Mutating a minibinder against an iron-sulfur cluster biosynthesis protein

The target is an iron-sulfur cluster biosynthesis family protein from Bacillus alveayuensis, or possibly one domain of it.

Target sequence: MKITFTNKAIAKLLETVNNEQDCYVKLKYDTEGCGCTVSGIASLWIVKDIDDEDLRIKTNFLPVYVEKSEWIFFDEDMKIDFHESAHTYMLISPQQVLNPRMSCVVK

Our starting design, a 73-residue minibinder: GKKVEIFTLPVKEELSREEAREIGEEFLEYIAERYGLDISNASIMVMRSAPDEWAIAYRIEGEMFALIVELEN

Modelled complex:
């Protein structure tokens, strides 16, 4: 798995993390399935703690953590961009747009 | 939008927050000299980005920079 941040995404993340706390970046796949059909939405989480079993993905910026059970929902090569006018991130790959309006949640 | 320039510094041993801050403060002078910037109102923010990695964010005259201090394997 490879994750690349655009410069706009880097700038926005640095604006979001504005204190001297431990700030790990997680890429989450949030499912709301009811047992019939499972669908999910990718989101960025800024967290103070990570699980030892989380996958650590090296990037061109900060490491990104992905839960081992959720990595199957992502593509092998992904880019995280930020749209300033919409104030949202975008998660894309060569194959698809995984989330055209991805939120970043500070936990 | 603004450009953020990212620097990487490999280190041989894990650092404390205080040690990371000291490195960050020394590197600020390098940034100021290289880019011709006034550091009198600069801010430095030291963040742990992984168990063995520090990210140091700089704001200098409205420009943003980052130094990634990572453990060398």

The site takes in the target's helical stretch from N7 to N18, the loop from E20 to C23, a second loop from N60 to P63, and neighbors such as R56. Every structure here is a computed model, and every binding outcome is a prediction drawn from those models. Each step mutates the reference, meaning the best binder so far, and is compared with it.

Problem: Does R21F+I44Q+R48K leave predicted binding unchanged?

Solution: No, it goes down sharply. Phenylalanine at binder position 21 cannot keep the salt bridge to target E20. The binder's K48 still touches target D22, but the backbone pairing that R48 had with target C23 is gone. A new backbone hydrogen bond from position 44 to target N19 apparently cannot compensate. The starting design remains the reference.

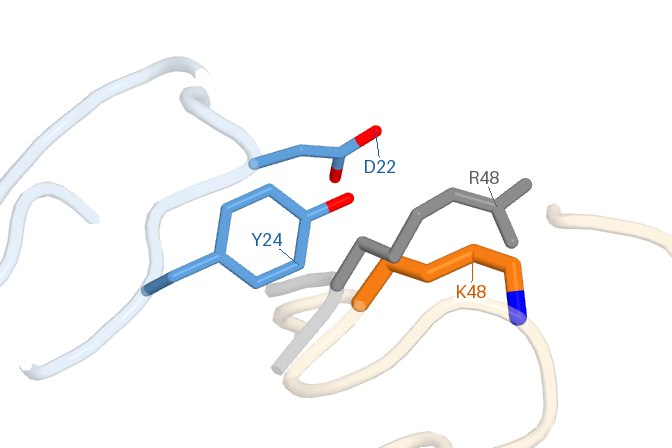
R48K near target D22 and Y24, with the old side chain gray, the new one orange and target residues blue. Here and below, any dashes link polar atoms that lie close in one sampled model; the description keeps to bonds found in a majority of the models.

Problem: Does S49T+E53Q hurt or help binding in the model?

Solution: It helps. Threonine keeps strand position 49 against target L62, and its extra methyl may suit that leucine and the strand itself. Glutamine at 53 gives up a salt bridge to target R56 but stays on target P63, while the binder's M47 now reaches target C23. That salt bridge looks dispensable. Both mutations enter the reference.

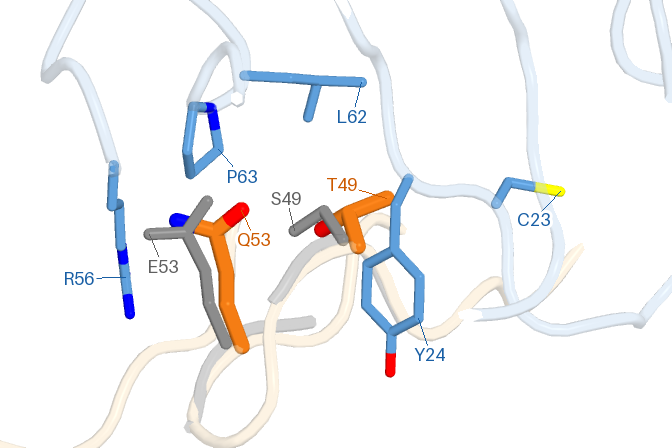
S49T+E53Q with target C23, Y24, R56, L62 and P63.

Problem: Relative to the reference, would A57P+R59F be expected to raise or lower binding?

Solution: Raise it, most likely. The binder's R59 made a hydrogen bond to the backbone of target L14, whereas F59 lies across target L14, E15 and N18. A ring covering this partly greasy helix face is a plausible source of the gain, though it is not tested alone. Proline at 57, like the alanine before it, only grazes the helix. We keep both.

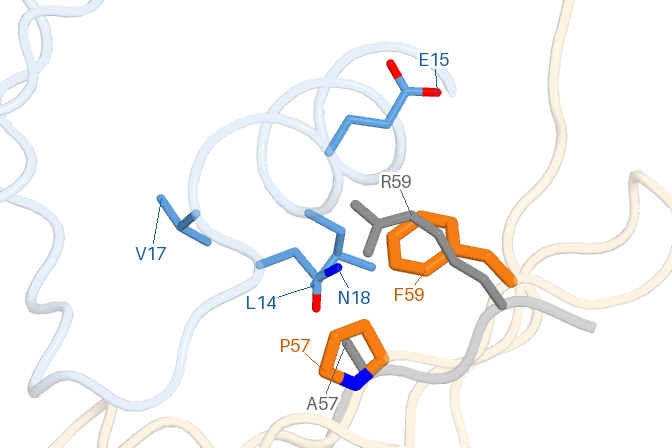
A57P+R59F with target L14, E15, V17 and N18.

Problem: Is S16N+P57F harmful or helpful to the modeled complex?

Solution: Very harmful, to the point that the binder has no reliable placement and its new contacts cannot be read. Binder S16 had no lasting contact with the target, while P57 sat beside target L14 and N18. A phenyl ring may be too bulky there, but that is a guess. The reference stands.

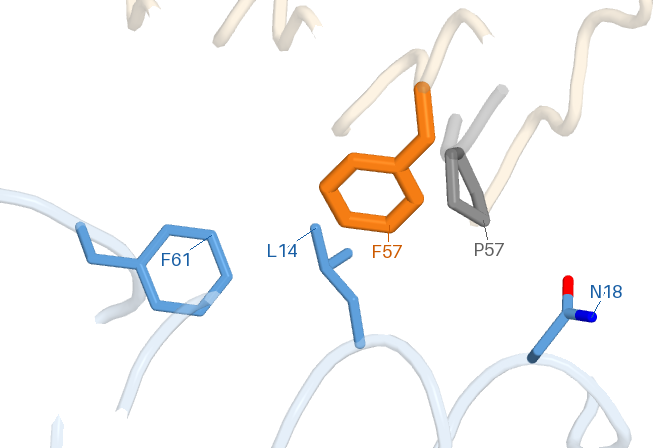
P57F with target L14, N18 and F61.

Problem: Is M45Y+D52N predicted to weaken the interaction?

Solution: Yes, it weakens it. Tyrosine at 45 covers the same target residues as methionine did, N18, N19 and E20. Asparagine at 52 lacks aspartate's charge and loses the salt bridge to target R56. With the binder's E53 already replaced, this was the remaining acid paired with that arginine, which may explain the drop. Neither mutation is kept.

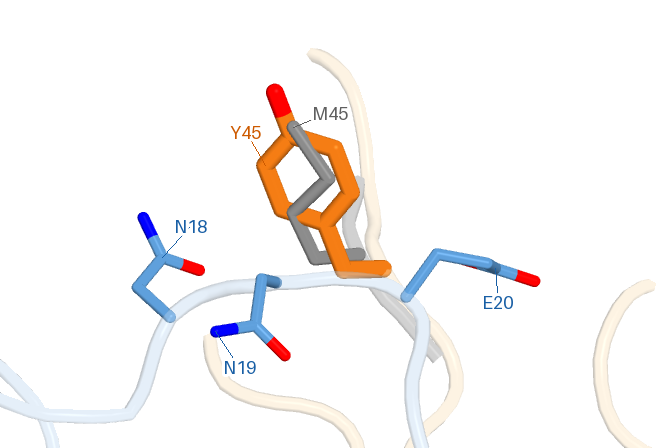
M45Y with target N18, N19 and E20.

Problem: Does M45N+A55L+M64Y leave predicted binding unchanged?

Solution: No, it goes up. Binder A55 hardly reached target L62, but leucine spans target L14 and L62, linking helix and loop. Tyrosine at 64 keeps methionine's contacts with target A11, L14 and E15 and adds a hydrogen bond to E15. Asparagine at 45 trades loop packing for a hydrogen bond to the backbone of target N18.

The binder's K2 and R21 lose their salt bridges to target E15 and E20, so closer packing and the new hydrogen bonds seem to outweigh those charge pairs. The mutations share the credit and all join the reference.

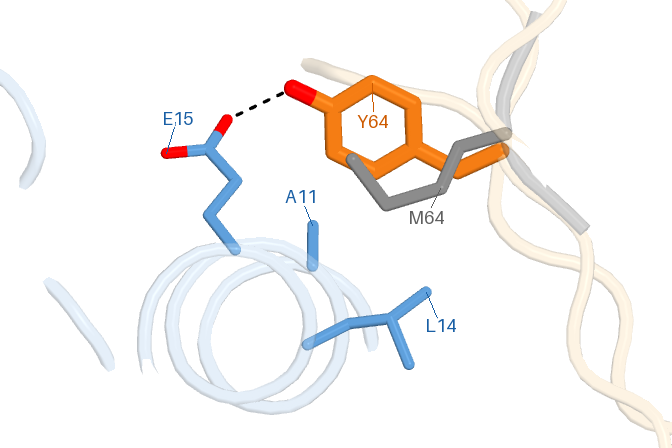
M64Y with target A11, L14 and E15.

Problem: Does I6V+E18K hurt or help binding in the model?

Solution: Neither. Valine is a carbon shorter than isoleucine but still rests on target I10 and F61. Binder position 18 makes no lasting contact with either charge, which probably explains why the reversal goes unnoticed. The reference is unchanged.

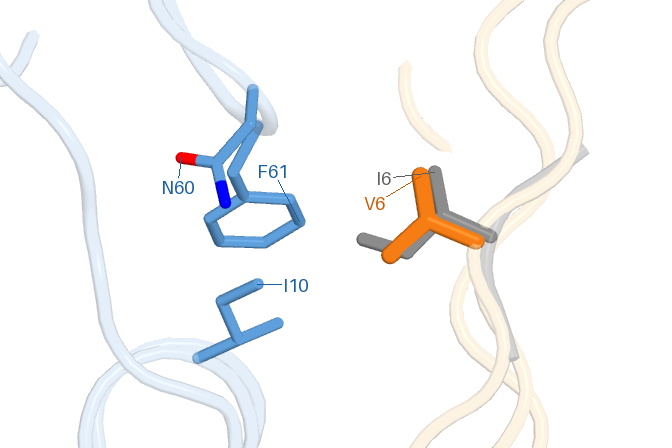
I6V with target I10, N60 and F61.

Problem: Would I6Y+N45T+T49F be expected to raise or lower binding?

Solution: Lower it, and by a lot. Phenylalanine at 49 extends beyond target L62 to V17, C23 and V25. Tyrosine at 6 hydrogen-bonds to the backbone of target N60 but leaves target I10, and threonine at 45 loses the bond to target N18. The binder's V4, M47 and P57 also lose contacts with the helix. The rings may be nudging the binder out of position, so extra contacts need not mean a better fit. We discard this variant.

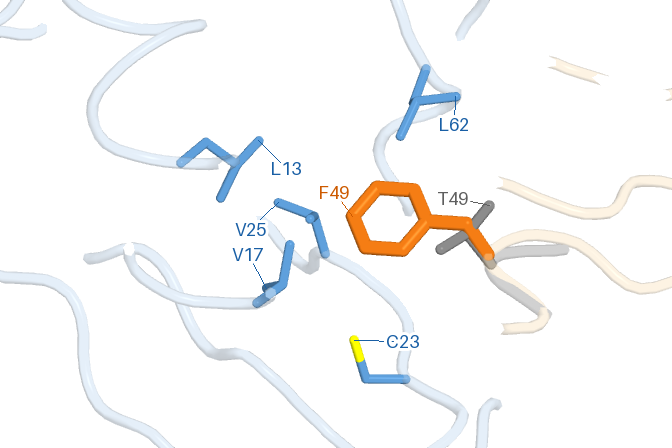
T49F with target L13, V17, C23, V25 and L62.

Problem: Is K3R+M47L harmful or helpful to the modeled complex?

Solution: Neither; it is roughly neutral. Binder K3 only brushed target N7, and arginine makes no lasting contact. Leucine at 47 stays on target V17 and swaps target N18 for Q21, one greasy side chain apparently standing in for another. The backbone hydrogen bond from binder V4 to target N7 disappears at no evident cost. The reference stays.

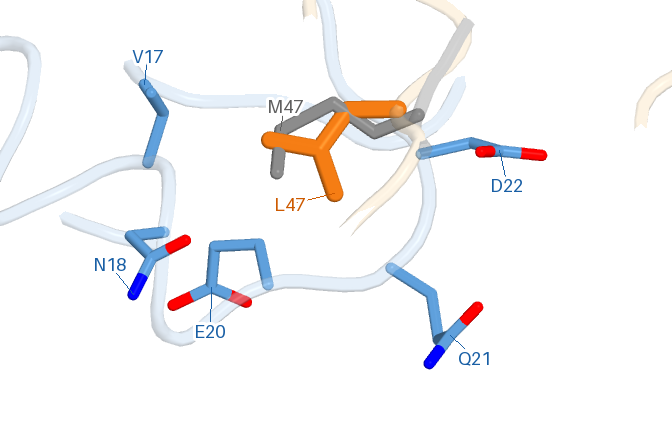
M47L with target V17, N18, E20, Q21 and D22.

Problem: Is V4A+F59Y predicted to weaken the interaction?

Solution: Yes. Alanine at 4 keeps the backbone bond to target N7 and the contact with A11, but no longer reaches I10. Where binder F59 covered target L14, E15 and N18, tyrosine just skims N18, perhaps because its hydroxyl is awkward to accommodate. Binder P57 comes off the helix too. Either mutation could be responsible, and neither is kept.

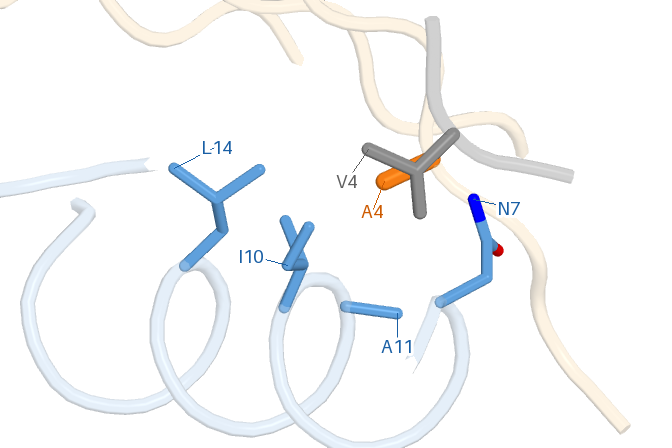
V4A with target N7, I10, A11 and L14.

Problem: Does K2L+R21K leave predicted binding unchanged?

Solution: Yes, essentially. Leucine at 2 settles against target N7, K8 and A11, where lysine made only glancing contact. Meanwhile binder V4 loses its hold on target N7 and A11, so gain and loss may cancel. Binder position 21 stays clear of the target with either residue. We stay with the reference.

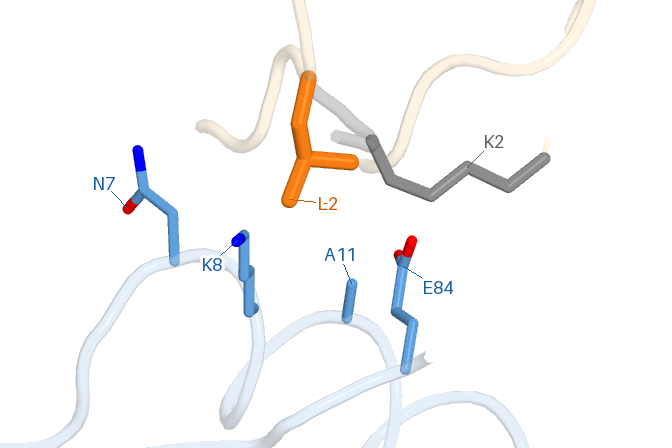
K2L with target N7, K8, A11 and E84.

Problem: Does M47K+Q53F hurt or help binding in the model?

Solution: Neither. Lysine's long carbon chain takes over methionine's contacts with target V17 and N18, and the residue adds hydrogen bonds to the backbone of target N18 and E20. However, binder N45 loses its own bond to N18, so this looks partly like an exchange. Phenylalanine at 53 adds target L62 to the existing P63 contact, without a net gain for the pair. Neither is carried forward.

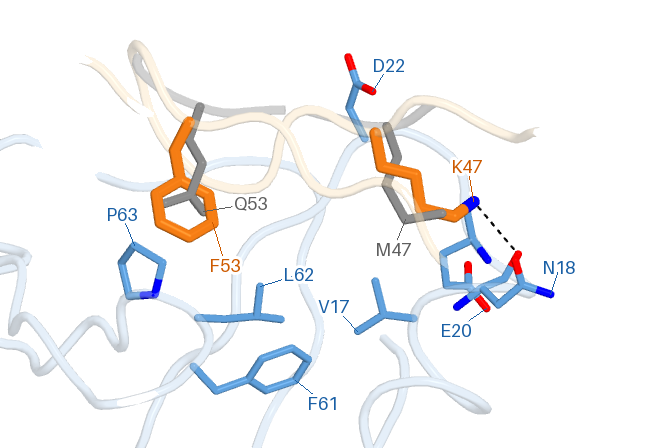
M47K+Q53F with target V17, N18, E20, D22, F61, L62 and P63.

Problem: Would V46D+P51M be expected to raise or lower binding?

Solution: Lower it, most likely by a wide margin. Both are binder loop residues at the fringe, V46 near target D22 and P51 near target Y24, R56 and Y65, and neither replacement makes lasting contact. Such light contacts do not explain so large a drop. Aspartate may repel target D22, or the loops may change shape, which would fit binder R48 losing its backbone bond to D22. The reference holds.

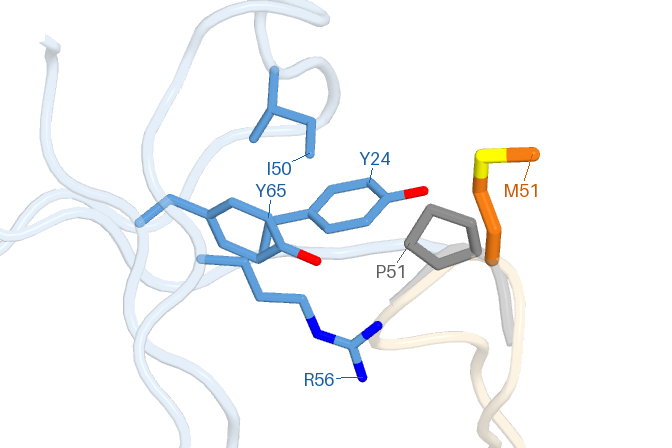
P51M with target Y24, I50, R56 and Y65.

Problem: Is I6V+M47L+P57I harmful or helpful to the modeled complex?

Solution: Neither; it comes out about even. Valine at 6 now touches only target F61, and leucine at 47 again lies on target V17 and Q21. Isoleucine at 57 adds target V17 to proline's contacts with L14 and N18, but the neighboring binder F59 loses target L14 and E15. These two positions may compete for room on the helix. Nothing is adopted.

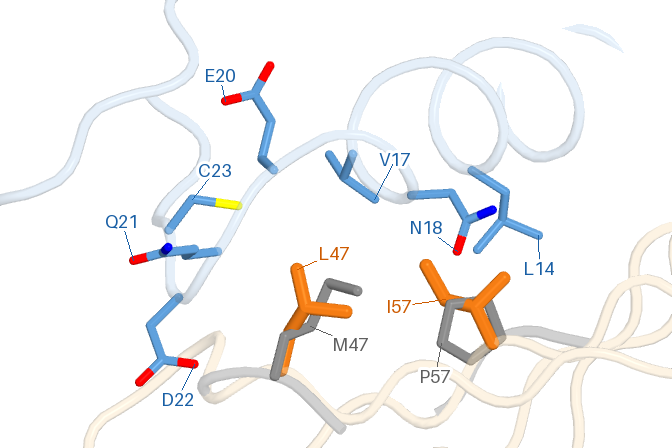
M47L+P57I with target L14, V17, N18, E20, Q21, D22 and C23.

Problem: Is V46Q+I68Y predicted to weaken the interaction?

Solution: Yes, severely. Tyrosine at 68 stays on target F61, as isoleucine did, and adds hydrogen bonds to the backbone of target F61 and L62. Yet binder I6 loses both target I10 and F61, suggesting that the larger ring displaces it. Glutamine at 46 only brushes target Q21, but this is another poor variant lacking binder V46, so that mutation may matter too. We keep the reference.

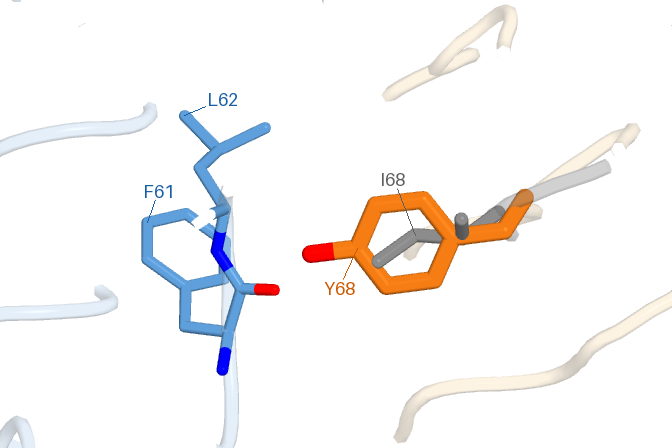
I68Y with target F61 and L62.

Problem: Does K2R+L55R leave predicted binding unchanged?

Solution: No, it falls steeply, and the model gives no trustworthy arrangement of the complex. Binder K2 was peripheral, but L55 sat against target L14 and L62. Forcing a charged arginine between those leucines is the likelier problem, though no dependable contacts confirm it. Both mutations are dropped.

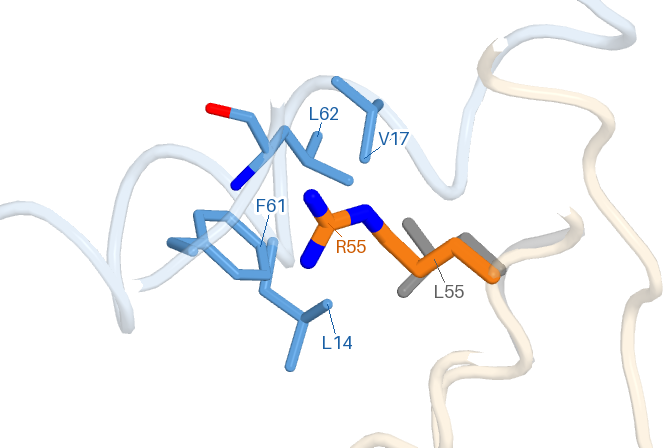
L55R, laid onto the earlier design's pose, with target L14, V17, F61 and L62.

Problem: Does V4A+I6M hurt or help binding in the model?

Solution: It hurts. Methionine at 6 preserves isoleucine's contacts with target I10 and F61. Alanine at 4 again loses target I10, and this time the backbone bond to target N7 as well. Both variants containing V4A fare worse, which points to valine's packing, although V4A never appears alone. The reference is retained.

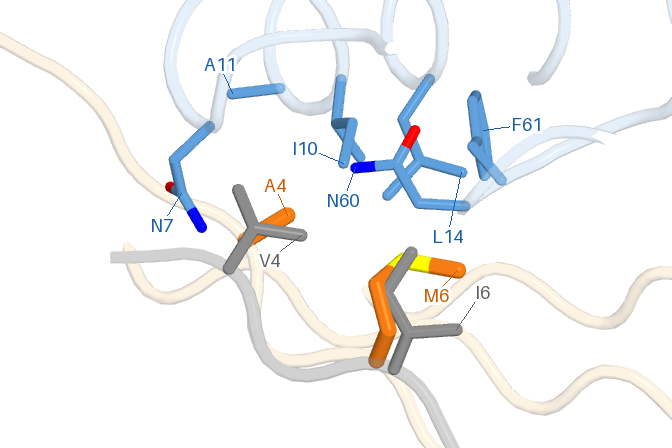
V4A+I6M with target N7, I10, A11, L14, N60 and F61.

The best design overall carries M45N+S49T+E53Q+A55L+A57P+R59F+M64Y. It is predicted to bind far better than the start, and its interface is modeled with confidence.

Final sequence: GKKVEIFTLPVKEELSREEAREIGEEFLEYIAERYGLDISNASINVMRTAPDQWLIPYFIEGEYFALIVELEN

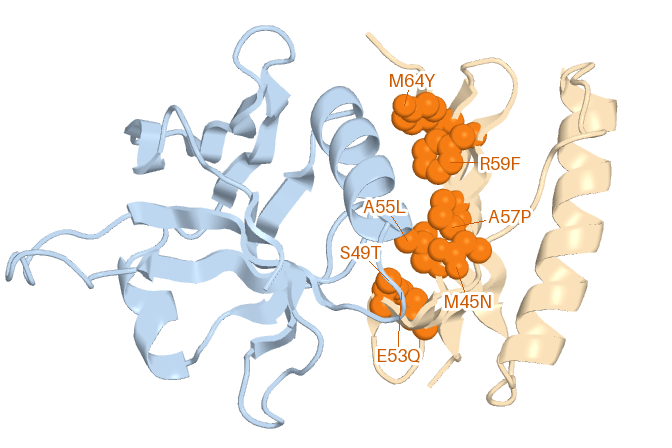
The whole final complex, with the target pale blue, the binder pale orange and side chains that differ from the start as orange spheres.

So what does this target want? The predictions favor a well-fitted hydrophobic surface over its I10, A11, L14, V17, F61 and L62. On the binder, that means leucine at 55 between the target's leucines, phenylalanine at 59 and tyrosine at 64 along the helix, and a compact residue such as proline or isoleucine at 57. They also favor valine at 4, isoleucine or valine at 6, isoleucine at 68 and threonine at 49. Position 47 accepts methionine, leucine or lysine, each able to lay a carbon chain against target V17.

Around the rim, the models favor binder R48 with its backbone paired to target C23, binder D52 facing target R56, and binder N45 bonded to the backbone of target N18, though this last bond appears replaceable. They argue against a charge at binder position 55, shrinking V4, disturbing V46 and P51, and placing large rings at 6, 49, 57 or 68. Every mutation was tried alongside others, so these preferences are inferences from the combinations.